Q: Which surface of the target does the binder cover? The target is a DUF952 domain-containing protein from Lacihabitans soyangensis, and the design is a 64-residue minibinder.

Target sequence: MISLQMQWWLTTINSKMLYHVVKETHWNTFKKSNLYFSETFDTENFIHLSEASQIKGVLKRYYKNQNNLLILCIEKEKLTSDLIYEKATNNDYFPHLYGGLNINAISKIIKGTYLELIDIEL

Starting binder sequence: MSELEERFERLDERAIPLERESTAARNQARRRGETELYEILDEAVFVLAEEHDAIDEILDVLAQ

Here is the predicted structure of the unmutated complex.
Amino acid sequence: MISLQMQWWLTTINSKMLYHVVKETHWNTFKKSNLYFSETFDTENFIHLSEASQIKGVLKRYYKNQNNLLILCIEKEKLTSDLIYEKATNNDYFPHLYGGLNINAISKIIKGTYLELIDIEL
Amino acid sequence: MSELEERFERLDERAIPLERESTAARNQARRRGETELYEILDEAVFVLAEEHDAIDEILDVLAQ
């Protein structure tokens, strides 16, 4: 059995996925694009991404009771824009993507309502 | 859905853009090296986040 410190390290280096919540109507405006930009990109200058553990909080804070939501599952190593962890609204640090999200980094898209997604295992 | 629950859902919808825009402005001030502005905006972001937290808590109670 691997030590607890080794388990933490292996979990950290195996954490290769990031996530992004978006309304399907916004996502659909990028059907023919090679780059995706979030609904708030023009005002924030970055795309807000999330670690798996942060998705529930994002859904609850910004997407409560909404329908037709998507979770974009993103391979971190495939991102072509600068990824910077920054303090969000609270003292938690979130991955911010300073540029477009290259669509070929998205490996999976999960569709659901807030209630279907709030307890999803990622 | 009760009238009170509908009222706080509307307040939640209004709180989101205030919080997000203020956070973006704070982060912009940091990137520009505007330290005094950053500190003021960080305080504003904290207040807005506290209000949004309270609205969410109220909605949780009302959904019971």
């Amino acid at each position: 059995m691997i030590s607890l410190q080794m388990q933490w390290w292996l979990t950290t280096i195996n954490s290769k996925m990031l996530y992004h919540v978006v309304k399907e109507t916004h996502w659909n405006t990028f059907k023919k694009s090679n780059l995706y930009f979030s609904e708030t990109f023009d005002t924030e200058n970055f795309i807000h991404l999330s670690e798996a553990s942060q998705i529930k909080g994002v859904l609850k804070r910004y997407y409560k009771n909404q329908n037709n939501l998507l979770i974009l599952c993103i391979e971190k190593e495939k991102l072509t824009s600068d990824l910077i962890y920054e303090k969000a609204t609270n003292n938690d640090y979130f991955p911010h993507l300073y540029g477009g999200l290259n669509i070929n980094a998205i490996s999976k898209i999960i569709k659901g309502t807030y209630l279907e997604l709030i307890d999803i295992e990622l | 859905m009760s009238e009170l629950e509908e009222r706080f859902e509307r307040l939640d919808e209004r709180a989101i853009p205030l919080e997000r825009e203020s956070t973006a402005a704070r982060n912009q001030a940091r990137r520009r090296g505007e330290t005094e502005l950053y500190e003021i905006l960080d305080e504003a972001v904290f207040v807005l986040a506290e209000e949004h937290d309270a609205i969410d808590e109220i909605l949780d109670v009302l959904a019971q």

A: The binder lays two helices across a largely polar surface, including the target's helical residues E44, R61 and Y62 and its strand from E86 to T89. The first helix reaches all of these, while the second offers acidic side chains to target K60, R61, K64 and K87. All structures and binding changes here are computed, not measured.

Q: Trial 1 changes the binder's R to L at position 20, E to Q at position 21 and R to M at position 26. Is this predicted to strengthen or weaken binding?

A: Neither; predicted binding stays about the same, so the start remains the running best. Binder L20 keeps contact with target Y62 but gives up T40 and the E44 salt bridge. Binder Q21 only grazes target T43, and M26 loses arginine's hydrogen bonds to the target backbone at K87 and A88. Gains and losses may be cancelling.

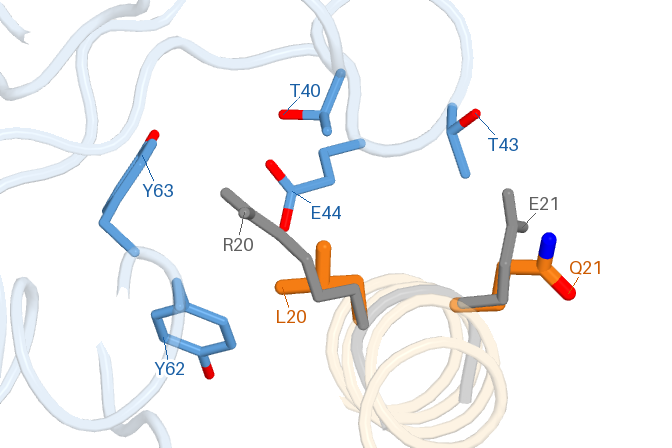
R to L at position 20 and E to Q at position 21 near target T40, T43, E44 and Y62, with old side chains gray, new ones orange and target residues blue. Throughout, dashed lines are the polar contacts of just the one model drawn; the description keeps to bonds found in a majority of the models.

Q: Trial 2 is T to E at position 23. Does it favour or disfavour binding?

A: It does neither in the prediction, and is not kept. This first-helix position trades a hydrogen bond to target T89 for packing against A88, apparently an even exchange.

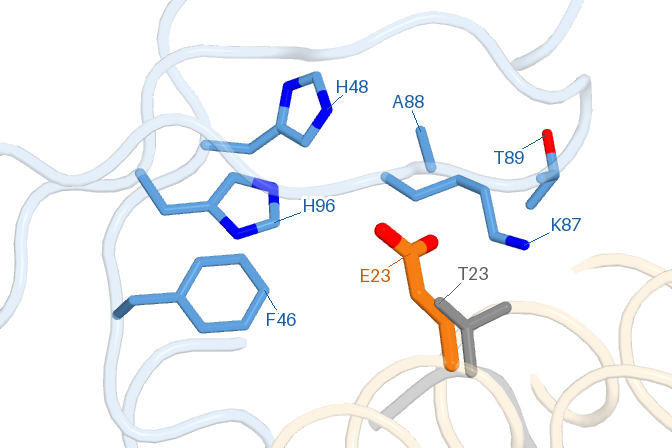
T to E at position 23, with target K87, A88 and T89.

Q: Trial 3 combines E to A at position 19, R to W at position 30, D to E at position 53 and D to E at position 60. Is binding preserved?

A: No, predicted binding is greatly reduced. The original residues form salt bridges with target K60, R61, K64 and E86. The variant cannot be placed reliably on the target, and no single replacement can be blamed.

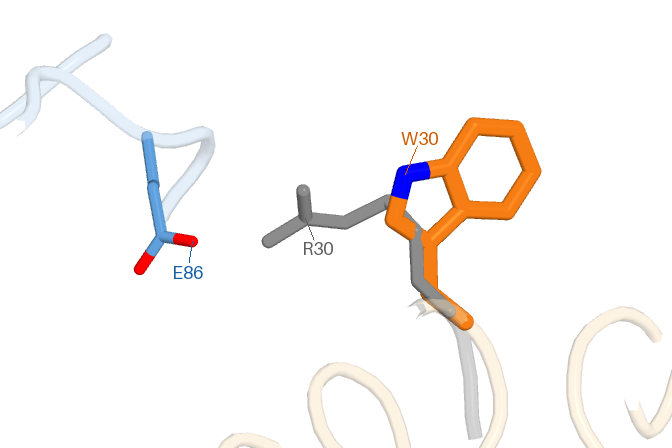
R to W at position 30, overlaid on the earlier design's pose beside target E86.

Q: Trial 4 makes E to T at position 19, R to Y at position 26, R to I at position 31 and A to Y at position 49. Is stronger or weaker binding expected?

A: Weaker binding is expected. The old residues hydrogen-bond to target Y62 and Y98, the strand backbone and R61. The modelled arrangement is too uncertain to say what their replacements do.

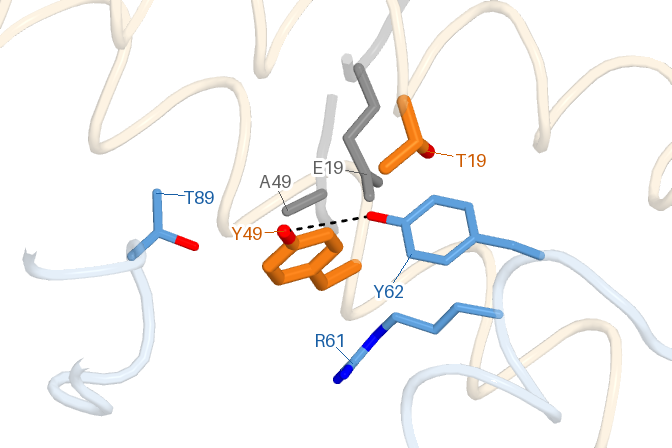
A to Y at position 49 and E to T at position 19, with target R61, Y62 and T89.

Q: Comment on whether trial 5, E to W at position 19 alone, favours or disfavours binding.

A: It strongly disfavours predicted binding. Binder E19 forms a salt bridge with target R61 and a hydrogen bond with Y62. No dependable placement emerges for the variant, but a bulky, neutral ring is plausibly a poor substitute for that carboxylate.

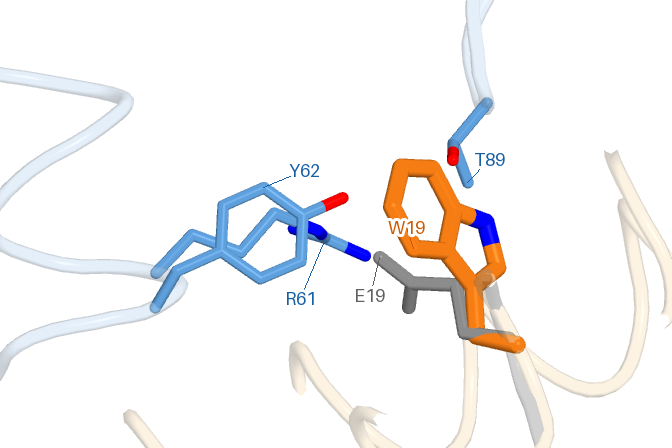
E to W at position 19, overlaid on the earlier design's pose with target R61, Y62 and T89.

Q: Is binding preserved in trial 6, E to Q at position 21 alone?

A: Preserved and improved, by prediction, making this the running best. Binder E21 rests against target T43, whereas Q21 has no lasting contact; binder R20 gains a hydrogen bond to target T40. Removing a negative charge near target E44 may help. The result also suggests that the other replacements in trial 1 together offset this gain.

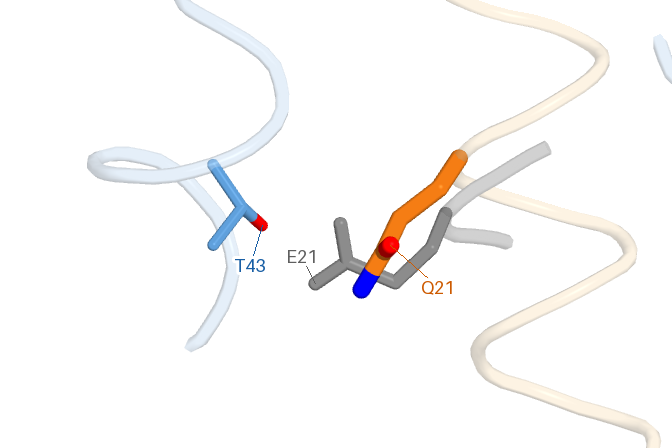
E to Q at position 21, with target T43.

Q: Trial 7 adds R to L at position 20, T to E at position 23, E to R at position 36 and V to A at position 45. Is that predicted to strengthen or weaken binding?

A: It is predicted to strengthen it, and all four are carried forward. Binder L20 keeps target Y62 while losing T40 and E44. Binder E23 retains threonine's contacts with target A88 and T89 and adds a hydrogen bond to the T89 backbone, perhaps through its longer reach. Binder A45 loses contact with target T89, position 36 stays off the interface, and binder A24 gains packing against target F46. Credit belongs to the group, especially as E23 alone is neutral in trial 2.

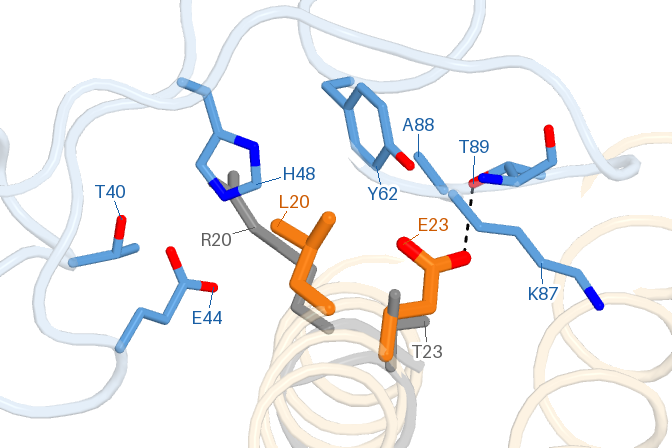
R to L at position 20 and T to E at position 23, with target E44, Y62, A88 and T89.

Q: Trial 8 brings E to D at position 34, V to A at position 47 and E to R at position 50. Does this favour or disfavour binding?

A: It favours predicted binding and becomes the running best. Neither loop position 34 nor second-helix position 47 steadily touches the target. Binder R50, unlike the glutamate, hydrogen-bonds to target N90, despite lying near the positive R61. That bond may explain the gain, but no variant isolates it.

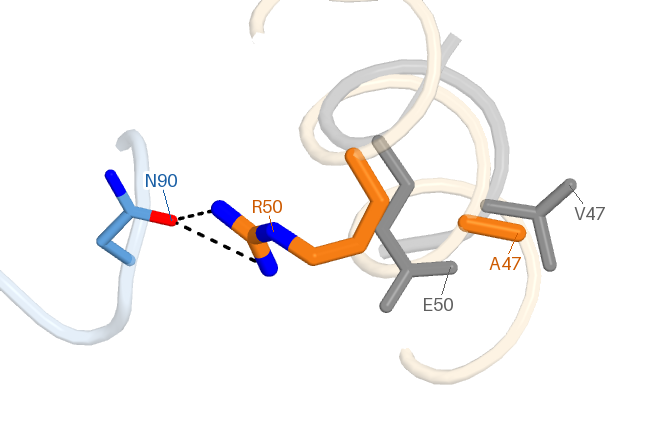
E to R at position 50 and V to A at position 47, with target N90.

Q: Trial 9 has D to F at position 12, R to M at position 26, R to Q at position 32 and L to S at position 48. Is binding preserved?

A: No, modelled binding is reduced. Binder M26 still lies against target K87, but its side chain cannot donate arginine's hydrogen bonds to the strand. Binder F12 only brushes target R61, and positions 32 and 48 have no persistent target partner. The lost bonds are one possible cause; serine might also loosen the binder's own fold.

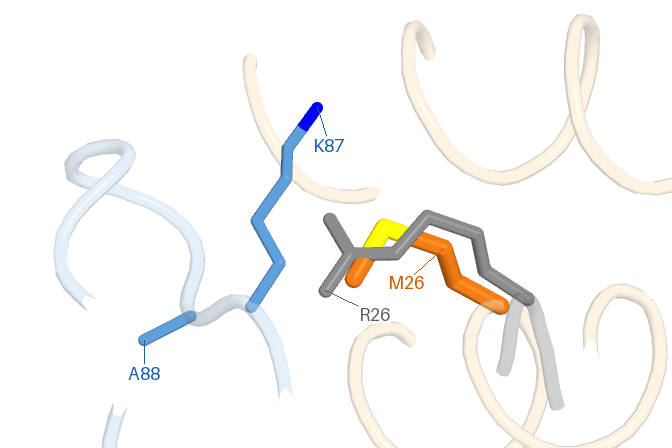
R to M at position 26, with target K87 and A88.

Q: Is trial 10, A to T at position 49, predicted to strengthen or weaken binding?

A: It is predicted to weaken it. The binder backbone here hydrogen-bonds to target R61 either way, so the contacts don't explain the loss. Branched threonine may suit this helical site less well than alanine.

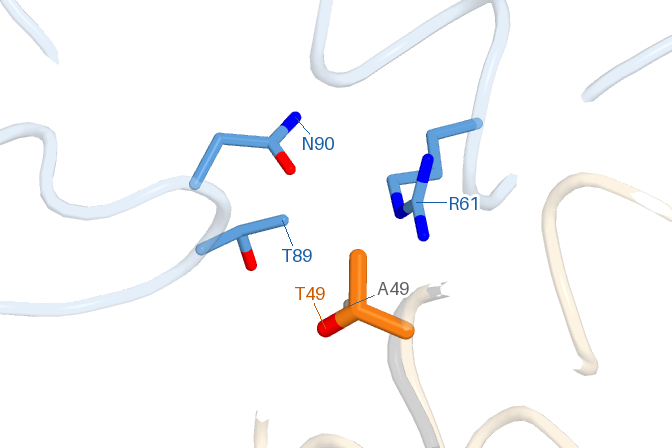
A to T at position 49, with target R61, T89 and N90.

Q: Trial 11 makes E to R at position 39, L to A at position 41 and D to E at position 42. Is binding favoured or disfavoured?

A: Heavily disfavoured, according to the prediction. Of these second-helix residues, only D42 has a steady target contact, a salt bridge with K87. The variant's placement is unresolved, so a disturbed bridge and poorer packing within the binder both remain possible.

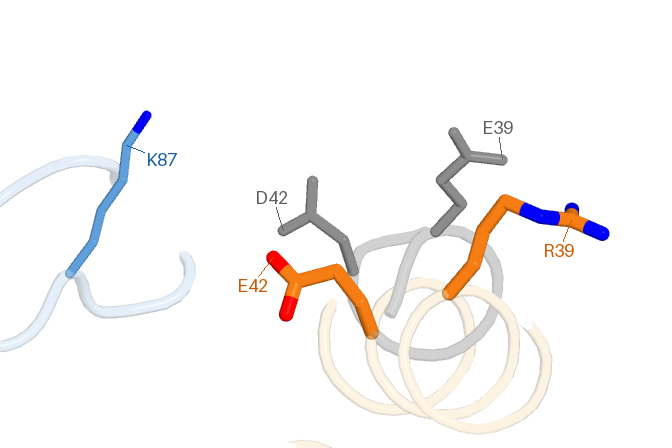
D to E at position 42 and E to R at position 39, with target K87.

Q: Is binding preserved in trial 12, R to Y at position 26?

A: No, computed binding falls sharply. Arginine hydrogen-bonds to the target backbone at K87 and A88; tyrosine bonds at K87 and T89 instead. Binder N27 and R50 also lose hydrogen bonds to target K87 and N90, respectively. Flexible arginine seems to fit this strand better than a rigid ring, even beside a lysine's like charge.

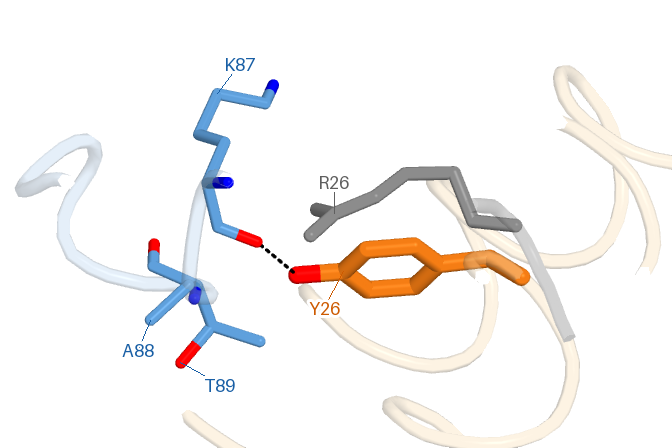
R to Y at position 26, with target K87, A88 and T89.

Q: Trial 13 is L to P at position 20. Should binding strengthen or weaken?

A: It is predicted to weaken greatly. Leucine sits against target Y62, while the proline variant has no trustworthy bound position. Proline lacks a backbone amide hydrogen and probably distorts the first helix.

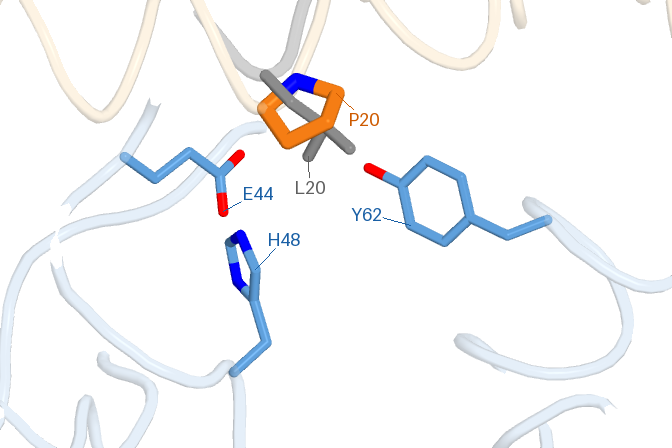
L to P at position 20, with target E44, H48 and Y62.

Q: Comment on whether trial 14, A to L at position 49, favours or disfavours binding.

A: It strongly disfavours predicted binding. Alanine's backbone comes close enough to bond with target R61, whereas the leucine variant cannot be positioned with confidence. Together with the threonine result, this suggests little room for a larger side chain.

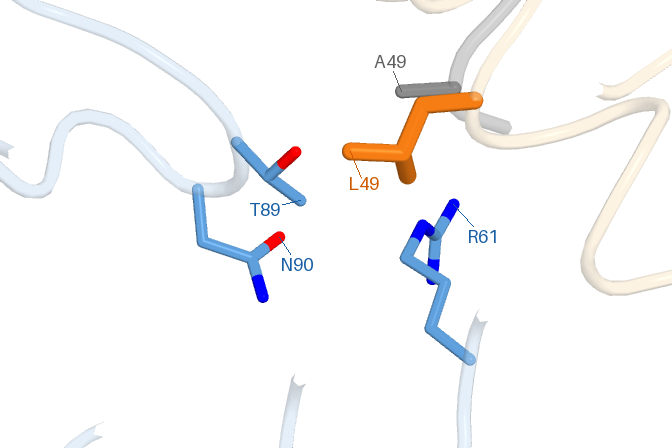
A to L at position 49, with target R61, T89 and N90.

Q: Is binding preserved in trial 15, D to Q at position 53?

A: No, it is predicted to be much reduced. Binder D53 forms a salt bridge with target R61, which neutral glutamine scarcely reaches, and binder R50 loses its bond to target N90. The negative charge probably matters, although side-chain length changes too.

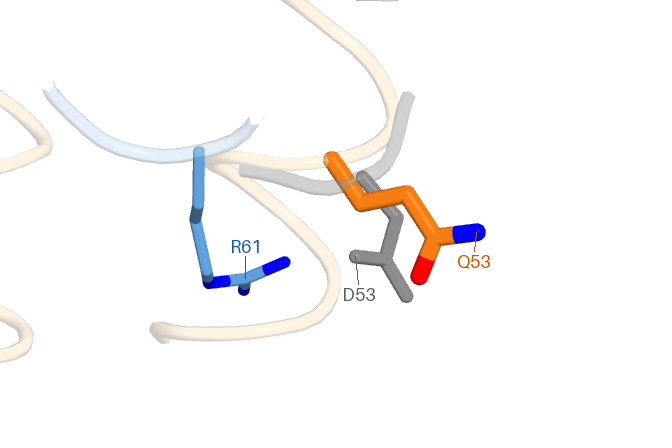
D to Q at position 53, with target R61.

Q: Trial 16 combines E to K at position 23, R to Y at position 26 and D to E at position 42. Is it predicted to strengthen or weaken binding?

A: It is predicted to weaken it severely. All three original residues engage the target strand between K87 and T89, and the new contacts are uncertain. Tyrosine alone does large damage in trial 12, so the other two cannot be judged separately.

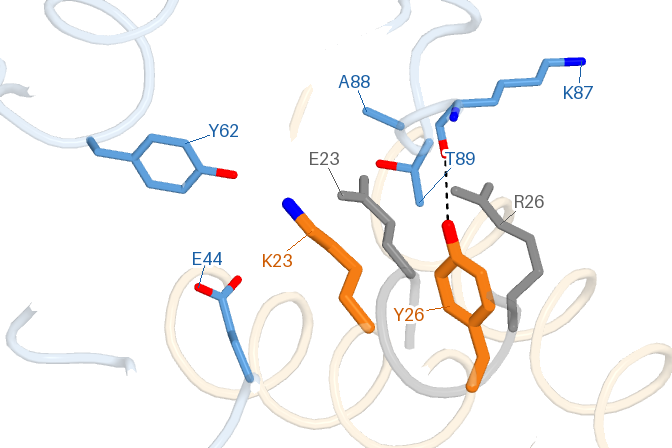
E to K at position 23 and R to Y at position 26, with target K87, A88 and T89.

Q: Which design is best overall?

A: The one from trial 8, predicted to bind far better than the start, with a confidently modelled interface. It carries the replacements of trials 6, 7 and 8, giving L20, Q21, E23, D34, R36, A45, A47 and R50.

Final binder sequence: MSELEERFERLDERAIPLELQSEAARNQARRRGDTRLYEILDEAAFALAREHDAIDEILDVLAQ

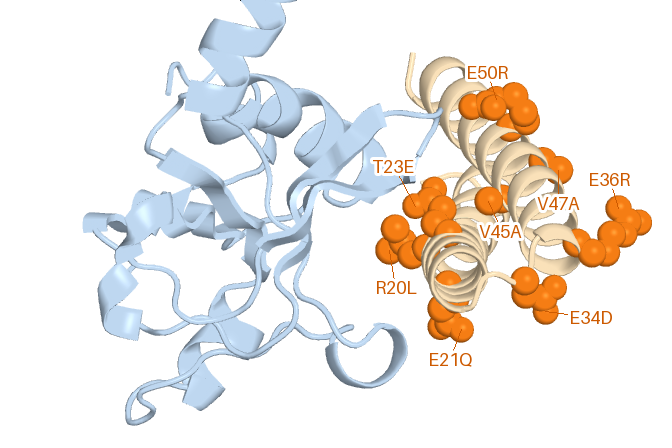
The whole final complex, with the target pale blue, the binder pale orange and side chains that differ from the start as orange spheres.

Q: What does this target want from a binder?

A: The predictions favour acidic side chains at binder positions 19 and 53 facing target R61, arginine at 26 bonding to the strand backbone, and a small alanine at 49. Neutral glutamine is preferred to glutamate at 21. Single replacements support each of these.

Less directly supported are binder I16 and L20 as hydrophobic partners for target Y62, binder E23 and R50 as hydrogen-bonding partners for target T89 and N90, binder R30 and R31 opposite target E86, and binder D42 opposite target K87.

The predictions argue against tryptophan at binder position 19, proline at 20, tyrosine at 26, added bulk at 49 and glutamine in place of the acid at 53.